Designing a minibinder against bacterial holo-[acyl-carrier-protein] synthase

A tryptophan flanked by arginines was the most distinctive feature of this site on bacterial holo-[acyl-carrier-protein] synthase. It lay on a mostly helical surface, near two phenylalanines and a second tryptophan. All structures and binding outcomes described here were computational predictions, not measurements.

Target sequence: MITGIGVDIIQLRRIKNAIERWQERFISRVYTQGEINYCRRQKMEFIHFAARFAAKEATMKALGRRVGWENIEIINDERGKPSIKLSDGVRGVAMEQQAEKIFLSLSHDGAYAIAQVVTTK

Starting binder, 92 residues: MSEEEEEIEEMIAMMRYWAENYSEEELYDLLNEYVEENPGEEVDPVDAIEVLLLYDAVRHGGDDDLPPEVFENPKVRRLIRFAYDYARRRRR

In silico complex, binder last:
Amino acid sequence: MITGIGVDIIQLRRIKNAIERWQERFISRVYTQGEINYCRRQKMEFIHFAARFAAKEATMKALGRRVGWENIEIINDERGKPSIKLSDGVRGVAMEQQAEKIFLSLSHDGAYAIAQVVTTK
Amino acid sequence: MSEEEEEIEEMIAMMRYWAENYSEEELYDLLNEYVEENPGEEVDPVDAIEVLLLYDAVRHGGDDDLPPEVFENPKVRRLIRFAYDYARRRRR
């Protein structure tokens, strides 16, 4: 049973400009070390940072609660498929919202990244 | 000092007032309050993060390194003024 839906779209330029302005202060405020390591290995790192930002926002919308961005981690499996991992402190929020399972889809073009999140019991 | 520089100094003073009286966690609460009081306006999450970073810098005495172009964003300025007015309305 679906218990939440969230979507977010972000201009890549918005994320790129913020990172250029604040550098490590923005990056460490928003992303986990695992995400930073993953994104920086990619050829076009700003696409991956922007997609993860959209995923975090979509997750908060699906949960109906704002939590810190670093508490929502996007991880990739061996084949590169993304999924959501919540920090221990945020799992309680997810259970209160009946979000036992969280599903993620990402897409991007040259200007935008979009993420959709669906939560289920 | 130009009008632009005076405006930035005013914004920094507002942020210092807030930072001296409220915590970072209370700033998250303030952003949620802003959305509730302004239902036709959405807080752009990138703008919100930049505001959080500005307050963090001001709180730690790093307001000499602030990127001045962030203060050119009217949404950022509006959030800072909202925080200041909110803090003043709530007697402590």
């Amino acid at each position: 049973m679906i218990t939440g839906i969230g979507v977010d779209i972000i201009q890549l330029r918005r994320i790129k400009n913020a990172i250029e302005r604040w550098q490590e202060r923005f990056i460490s405020r928003v992303y986990t070390q695992g995400e930073i390591n993953y994104c920086r290995r990619q050829k076009m790192e700003f696409i991956h940072f922007a997609a993860r930002f959209a995923a975090k926002e979509a997750t908060m919308k699906a949960l109906g609660r704002r939590v810190g961005w670093e508490n929502i981690e996007i991880i990739n499996d061996e084949r590169g498929k993304p999924s959501i991992k919540l920090s221990d402190g945020v799992r309680g929020v997810a259970m209160e919202q009946q979000a036992e399972k969280i599903f993620l889809s990402l897409s991007h073009d040259g200007a935008y990244a979009i993420a959709q999140v669906v939560t289920t019991k | 000092m130009s009008e632009e520089e005076e405006e930035i100094e005013e914004m920094i003073a507002m942020m210092r007032y807030w930072a001296e009286n409220y915590s970072e966690e209370e700033l998250y609460d303030l952003l949620n309050e802003y959305v509730e009081e302004n239902p036709g306006e959405e807080v752009d999450p990138v703008d919100a993060i930049e505001v959080l970073l500005l307050y963090d810098a001001v709180r730690h005495g790093g307001d000499d390194d602030l990127p001045p172009e962030v203060f050119e964003n009217p949404k950022v300025r509006r959030l800072i003024r909202f925080a200041y007015d909110y803090a003043r309305r709530r007697r402590r």

That tryptophan was the target's W22. The binder's third helix lay against it and the target's F26, V30, F53 and W69, while acidic binder residues paired with the target's R14, R21 and R29. Each mutant was made from, and compared with, the best design so far, called the baseline. Replacements were always in the binder.

Mutant 1. The replacements were N to G at position 32, in helix 2, and P to L at position 45, in helix 3. N32 had grazed the target's R66, and P45 had rested against the target's F53 and E57. The pair was predicted to be neutral, so the baseline stayed. L45 kept E57 but lost F53, and G32 still grazed R66, suggesting some tolerance at both positions.

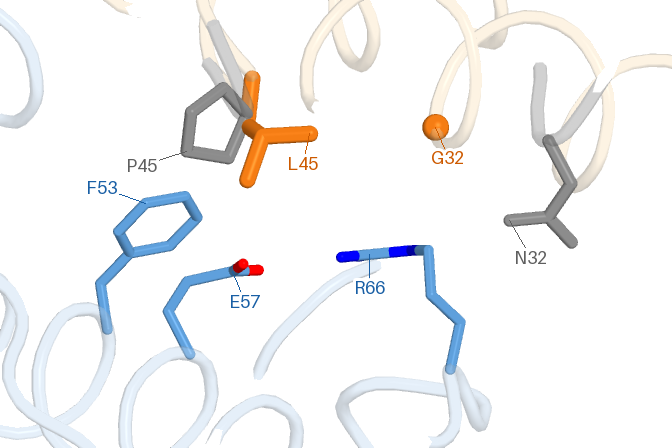
P to L at 45 and N to G at 32 near target F53, E57 and R66, with old side chains gray, new ones orange and target residues blue. Throughout, dashed lines are the polar contacts of just the one model drawn; the discussion ignores those that don't recur across predictions.

Mutant 2. A to L at position 57 enlarged a helix 3 residue that had only brushed the target's R25. It was predicted to be beneficial and became the baseline. Leucine reached the target's W22 and R25, probably covering nonpolar ring and arginine stem surface that alanine had left open.

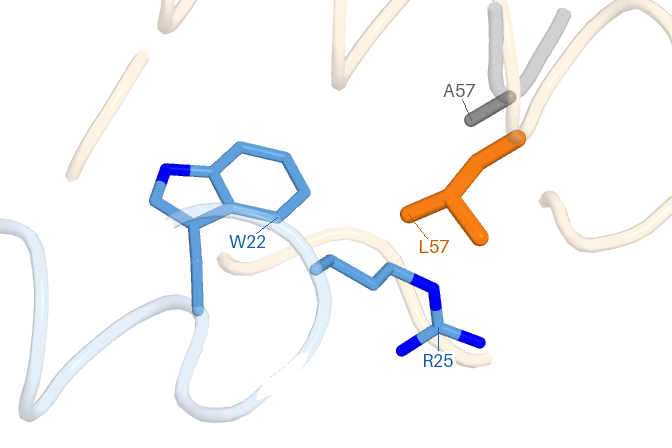
A to L at 57, with target W22 and R25.

Mutant 3. L to G at position 53 removed a helix 3 side chain nestled among the target's W22, R25, F26 and R29. Binding was predicted to weaken greatly, and the mutant was dropped. Glycine only skimmed W22, and the binder's E50 and V70 also lost packing against that ring. The likely cause was an unfilled hydrophobic pocket, perhaps compounded by a less stable helix.

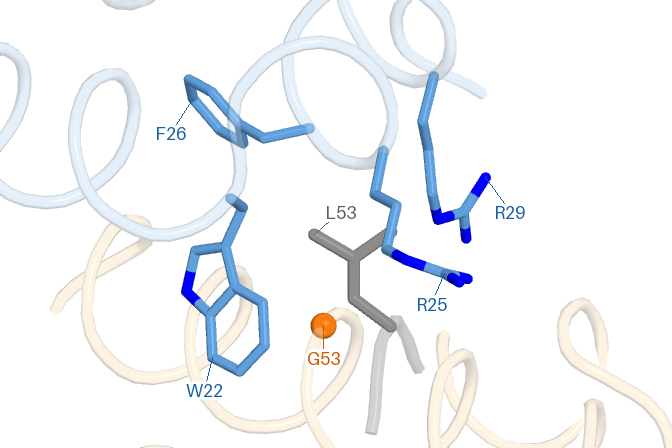
L to G at 53, with target W22, R25, F26 and R29.

Mutant 4. E to P at position 36, in helix 2, came with L to S at position 53. E36 had leaned on the target's R66, and L53 on the target's W22, R25, F26 and R29. This mutant ranked far worse and was discarded. P36 made no lasting contact, and S53 retained only W22. A small polar residue plausibly failed to fill the pocket, though proline may also have disturbed helix 2.

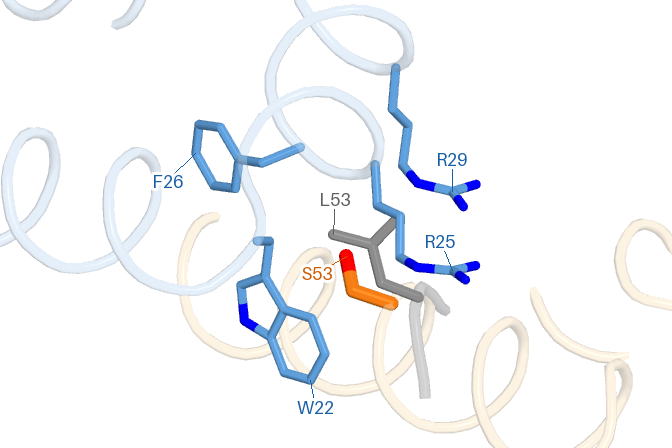
L to S at 53, with target W22, R25, F26 and R29.

Mutant 5. I to Q at position 49 altered a helix 3 residue seated against the target's F26, V30, F53 and W69. The replacement was expected to reduce affinity sharply and was not kept. Glutamine lost W69 but stayed against the others, which probably placed its polar amide among groups that offered poor hydrogen bonding.

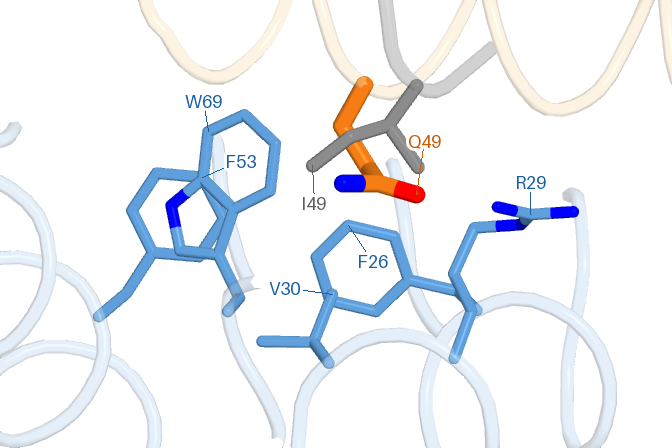
I to Q at 49, with target F26, R29, V30, F53 and W69.

Mutant 6. Helix 2 received N to D at position 32 and E to N at position 36. In this baseline both old residues had lain against the target's R66, with N32 hydrogen bonded to it. The pair was predicted to be strongly deleterious and was set aside. The binder could not be placed reliably on the target, so no new contacts could explain the result or single out either replacement.

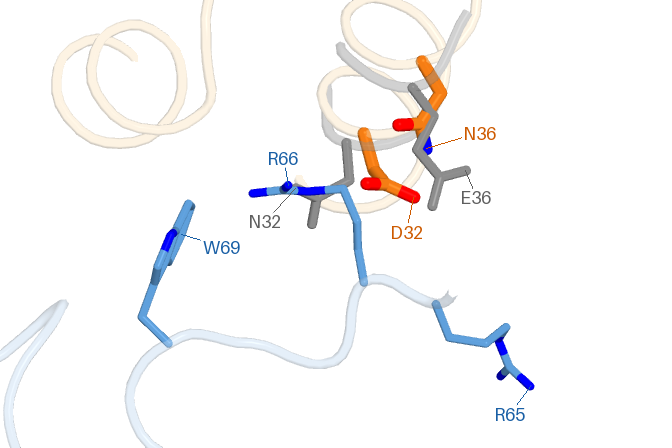
N to D at 32 and E to N at 36, laid onto the earlier design's pose, with target R65, R66 and W69.

Mutant 7. P to M at position 45 was combined with L to I at position 66, in a loop. P45 had touched the target's F53 and E57, while L66 had no stable target contact. Together they were predicted to strengthen binding, and both entered the baseline. M45 kept E57 and traded F53 for the target's W69, and I66 stayed off the interface. The binder's D65 gained a salt bridge to the target's R25, while its E69 lost one to the target's R21. Flexible methionine may have suited the indole ring, but neither replacement was tested alone.

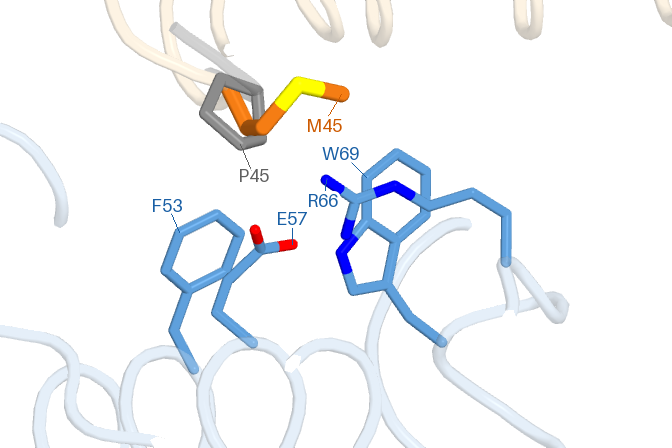
P to M at 45, with target F53, E57, R66 and W69.

Mutant 8. The replacements were D to E at position 65, in a loop, and E to Y at position 69, in helix 4. D65 had formed a salt bridge with the target's R25, and E69 had rested on the target's R21. Expected affinity was about the same, and the baseline stood. E65 preserved the bridge, whereas Y69 made no persistent contact. Either acid apparently served at 65, and the contact at 69 seemed dispensable.

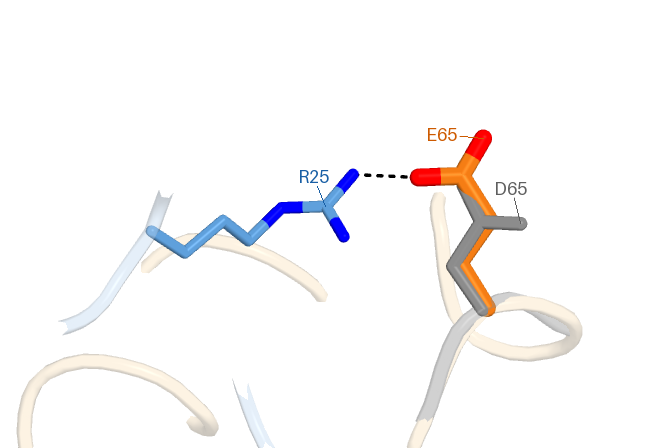
D to E at 65, with target R25.

Mutant 9. I to S at position 49 accompanied P to R at position 67, in a loop. I49 had contacted the target's F26, F53 and W69, and P67 the target's R21 and W22. The mutant ranked worse and was not retained. S49 held only W69, R67 merely grazed the target's E20 and R21, and the binder's D65 lost its salt bridge. Lost nonpolar packing at either position, or a positive charge beside target arginines, could have been responsible.

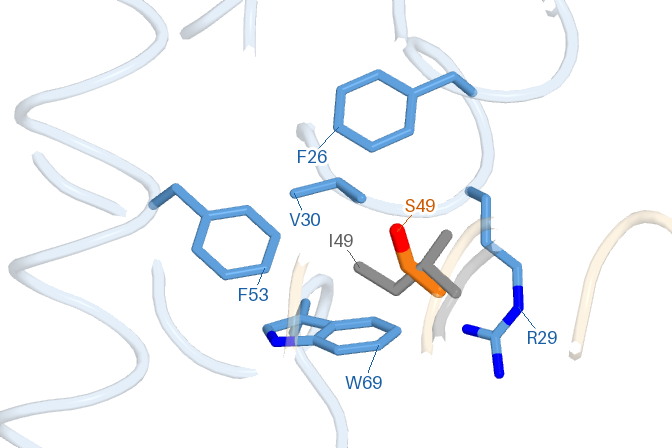
I to S at 49, with target F26, R29, V30, F53 and W69.

Mutant 10. I to V at position 49 was paired with R to Q at position 92, the C terminus. I49 had sat against the target's F26, F53 and W69, and R92 had no regular contact. The pair was expected to enhance affinity and became the baseline. V49 kept those partners and added the target's V30, while Q92 remained uninvolved. The binder's E42 gained a backbone hydrogen bond with the target's R14, its D44 settled against R14, and its M45 reached F53. Valine, smaller but still hydrophobic, may have seated the helix better, though removing a positive charge could also have helped.

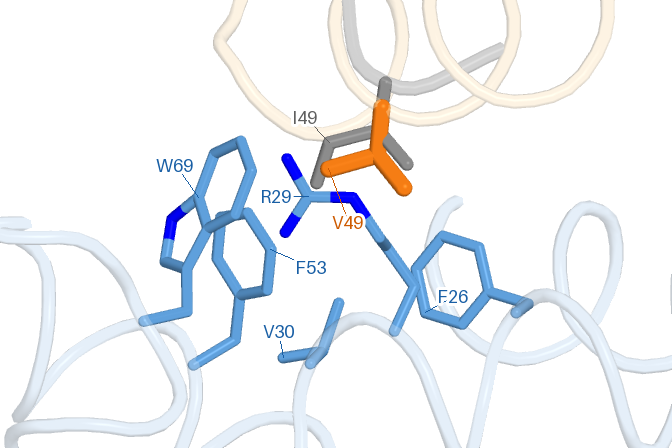
I to V at 49, with target F26, R29, V30, F53 and W69.

Mutant 11. P to G at position 39 changed a loop residue with no lasting target contact. It was predicted to be deleterious and was dropped. Glycine made no contact either, but the binder lost the E42 hydrogen bond and D44 packing at the target's R14, and V46 left the target's I15. Proline's rigidity may have organized the loop leading into helix 3.

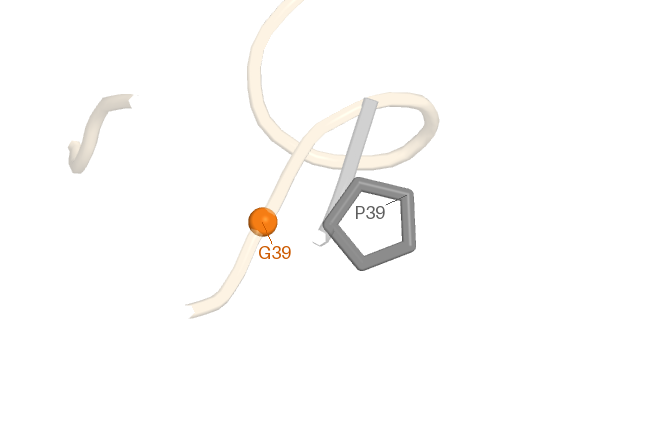
P to G at 39, with no target residue close enough to be drawn.

Mutant 12. Helix 3 received M to G at position 45 and V to L at position 46. M45 had covered the target's F53, E57 and W69, and V46 the target's R14, I15, F26 and F53. Weaker binding was predicted, so the baseline remained. G45 made only glancing contacts, whereas L46 kept valine's partners and added the target's I10. The binder's Y28 also lost a hydrogen bond to the target's R66. Losing methionine's packing seemed the likelier cost, although the pair was not separated.

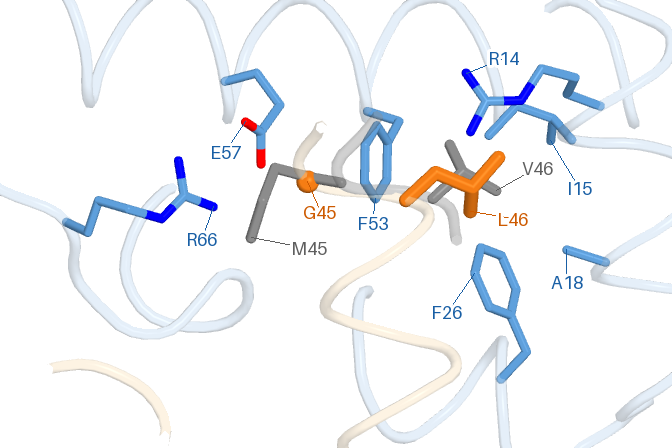
V to L at 46 and M to G at 45, with target R14, I15, A18, F26, F53, E57 and R66.

Mutant 13. L to V at position 52 shortened a helix 3 residue that had lain against the target's W69. The replacement ranked worse and was left behind. Valine lost W69 and only brushed the target's R29, and some binder contacts with the target's R14 and I15 disappeared. This position probably needed leucine's reach.

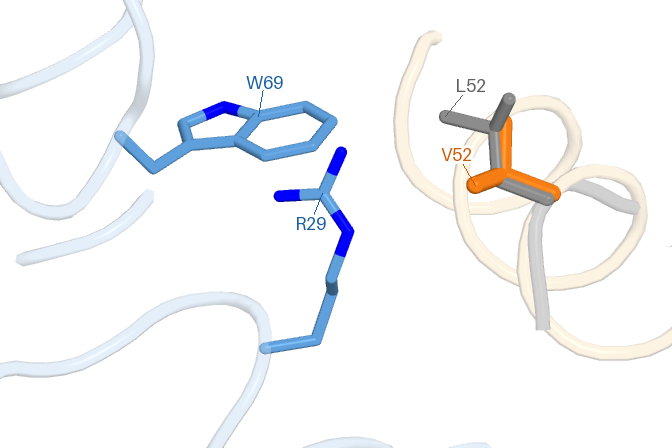
L to V at 52, with target R29 and W69.

Mutant 14. V to W at position 70 enlarged a helix 4 residue touching the target's W22. It was expected to reduce affinity and was not adopted. The new ring contacted the target's R21, W22 and R25 and hydrogen bonded to the R21 backbone. However, the binder's P67 lost R21 and W22, and its D65 lost the bridge to R25. The bulky residue apparently gained its contacts by displacing its neighbors.

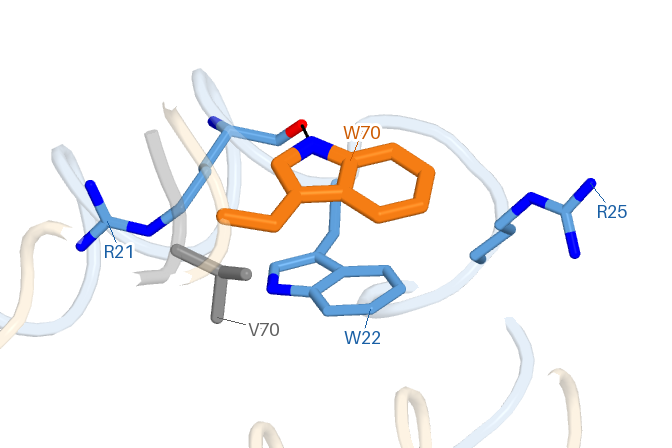
V to W at 70, with target R21, W22 and R25.

Mutant 15. The replacements were E to L at position 50 and L to N at position 53, both in helix 3. E50 had touched the target's A18 and W22, hydrogen bonded to W22 and formed a salt bridge with the target's R21. L53 had filled the target's pocket between W22, R25, F26 and R29. The prediction was for much weaker binding, and the baseline was unchanged. The binder adopted a different pose, with L50 against the target's F53, E57 and W69, and N53 faintly touching the target's I10 and R14. Losing polar and hydrophobic anchors together probably left too little to hold the original arrangement.

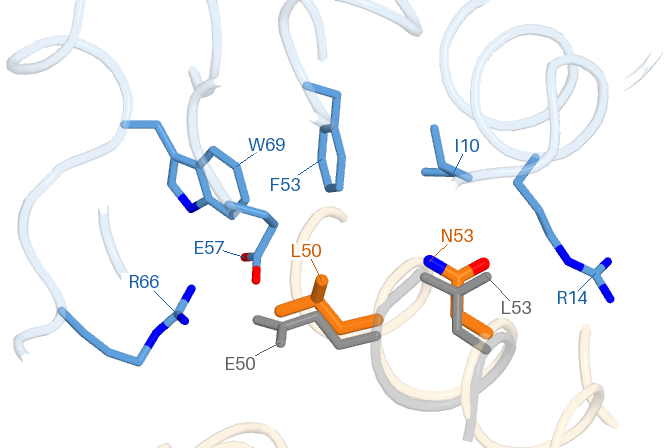
E to L at 50 and L to N at 53, with the old binder laid onto the new pose beside target I10, R14, F53, E57, R66 and W69.

Mutant 16. V to I at position 46 came with E to D at position 50. V46 had contacted the target's R14, I15, F26 and F53, and E50 the target's A18, R21 and W22. This pair was predicted to be deleterious and was discarded. I46 exchanged F26 for the target's I10. D50 kept the salt bridge and hydrogen bond but lost packing against A18 and W22. Glutamate's extra methylene may therefore have mattered, though isoleucine could have shared the cost.

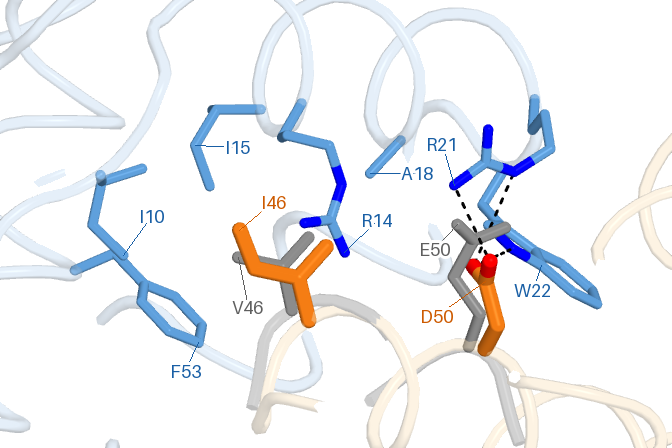
V to I at 46 and E to D at 50, with target I10, R14, I15, A18, R21, W22 and F53.

Mutant 17. V to L at position 46 was joined by A to V at position 48, also in helix 3. V46 had rested on the target's R14, I15, F26 and F53, while A48 had no consistent contact. The combination was predicted to be neutral and was not carried forward. L46 again added the target's I10, and V48 stayed clear of the target. Leucine thus appeared tolerable, pointing toward glycine as the cost in mutant 12. The binder's E42 hydrogen bond and D44 packing at R14 vanished here too, so their loss alone was a weak explanation for earlier declines.

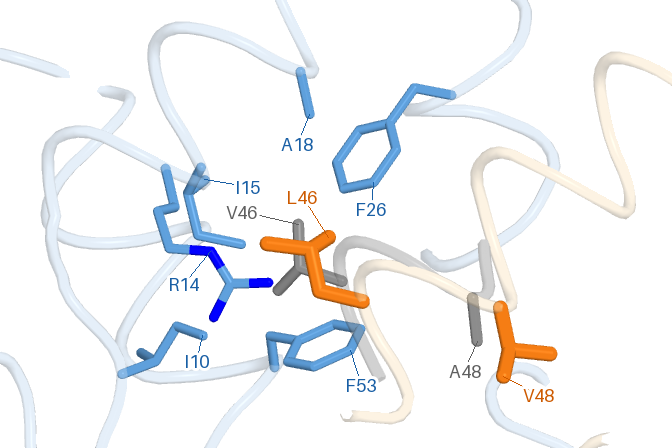
V to L at 46 and A to V at 48, with target I10, R14, I15, A18, F26 and F53.

The best design was mutant 10, which ranked far better than the start and had a confidently predicted interface. It carried P to M at position 45, I to V at 49, A to L at 57, L to I at 66 and R to Q at 92.

Final binder: MSEEEEEIEEMIAMMRYWAENYSEEELYDLLNEYVEENPGEEVDMVDAVEVLLLYDLVRHGGDDDIPPEVFENPKVRRLIRFAYDYARRRRQ

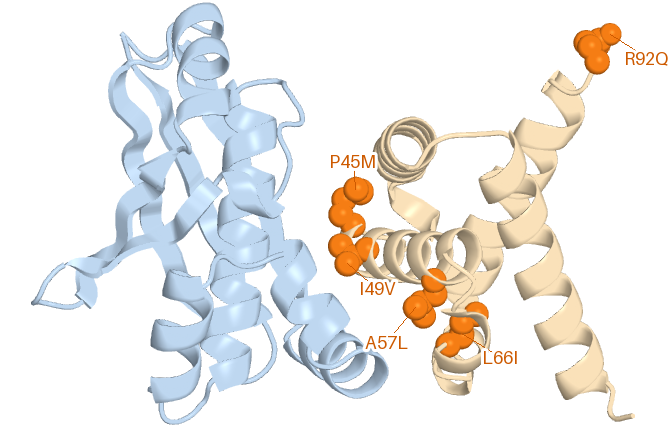
The final complex, with the target pale blue, the binder pale orange and side chains that differ from the start as orange spheres.

For this target, the predictions favored a helix with well-fitted hydrophobic side chains. Binder L53 filled the pocket by the target's W22 and F26, L57 extended the coverage of W22, and L52 reached the target's W69. Position 49 suited a compact nonpolar residue against the target's F26, V30, F53 and W69, with methionine at 45 and valine or leucine at 46 alongside.

Around this core, the favored design offered acids to the target's arginines: binder E50 to R21, D44 and D47 to R14, D65 to R25 and E24 to R29. Of these, E50 also packed against and hydrogen bonded to W22, while binder Y28 and N32 hydrogen bonded to the target's R66. The predictions argued against glycine or polar residues at 53, polar residues at 49, shortening 52, tryptophan at 70 and glycine in place of P39. Less certainly, because the replacements came in pairs, they disfavored glycine at 45, arginine at 67, replacing E50, and changing N32 and E36 together.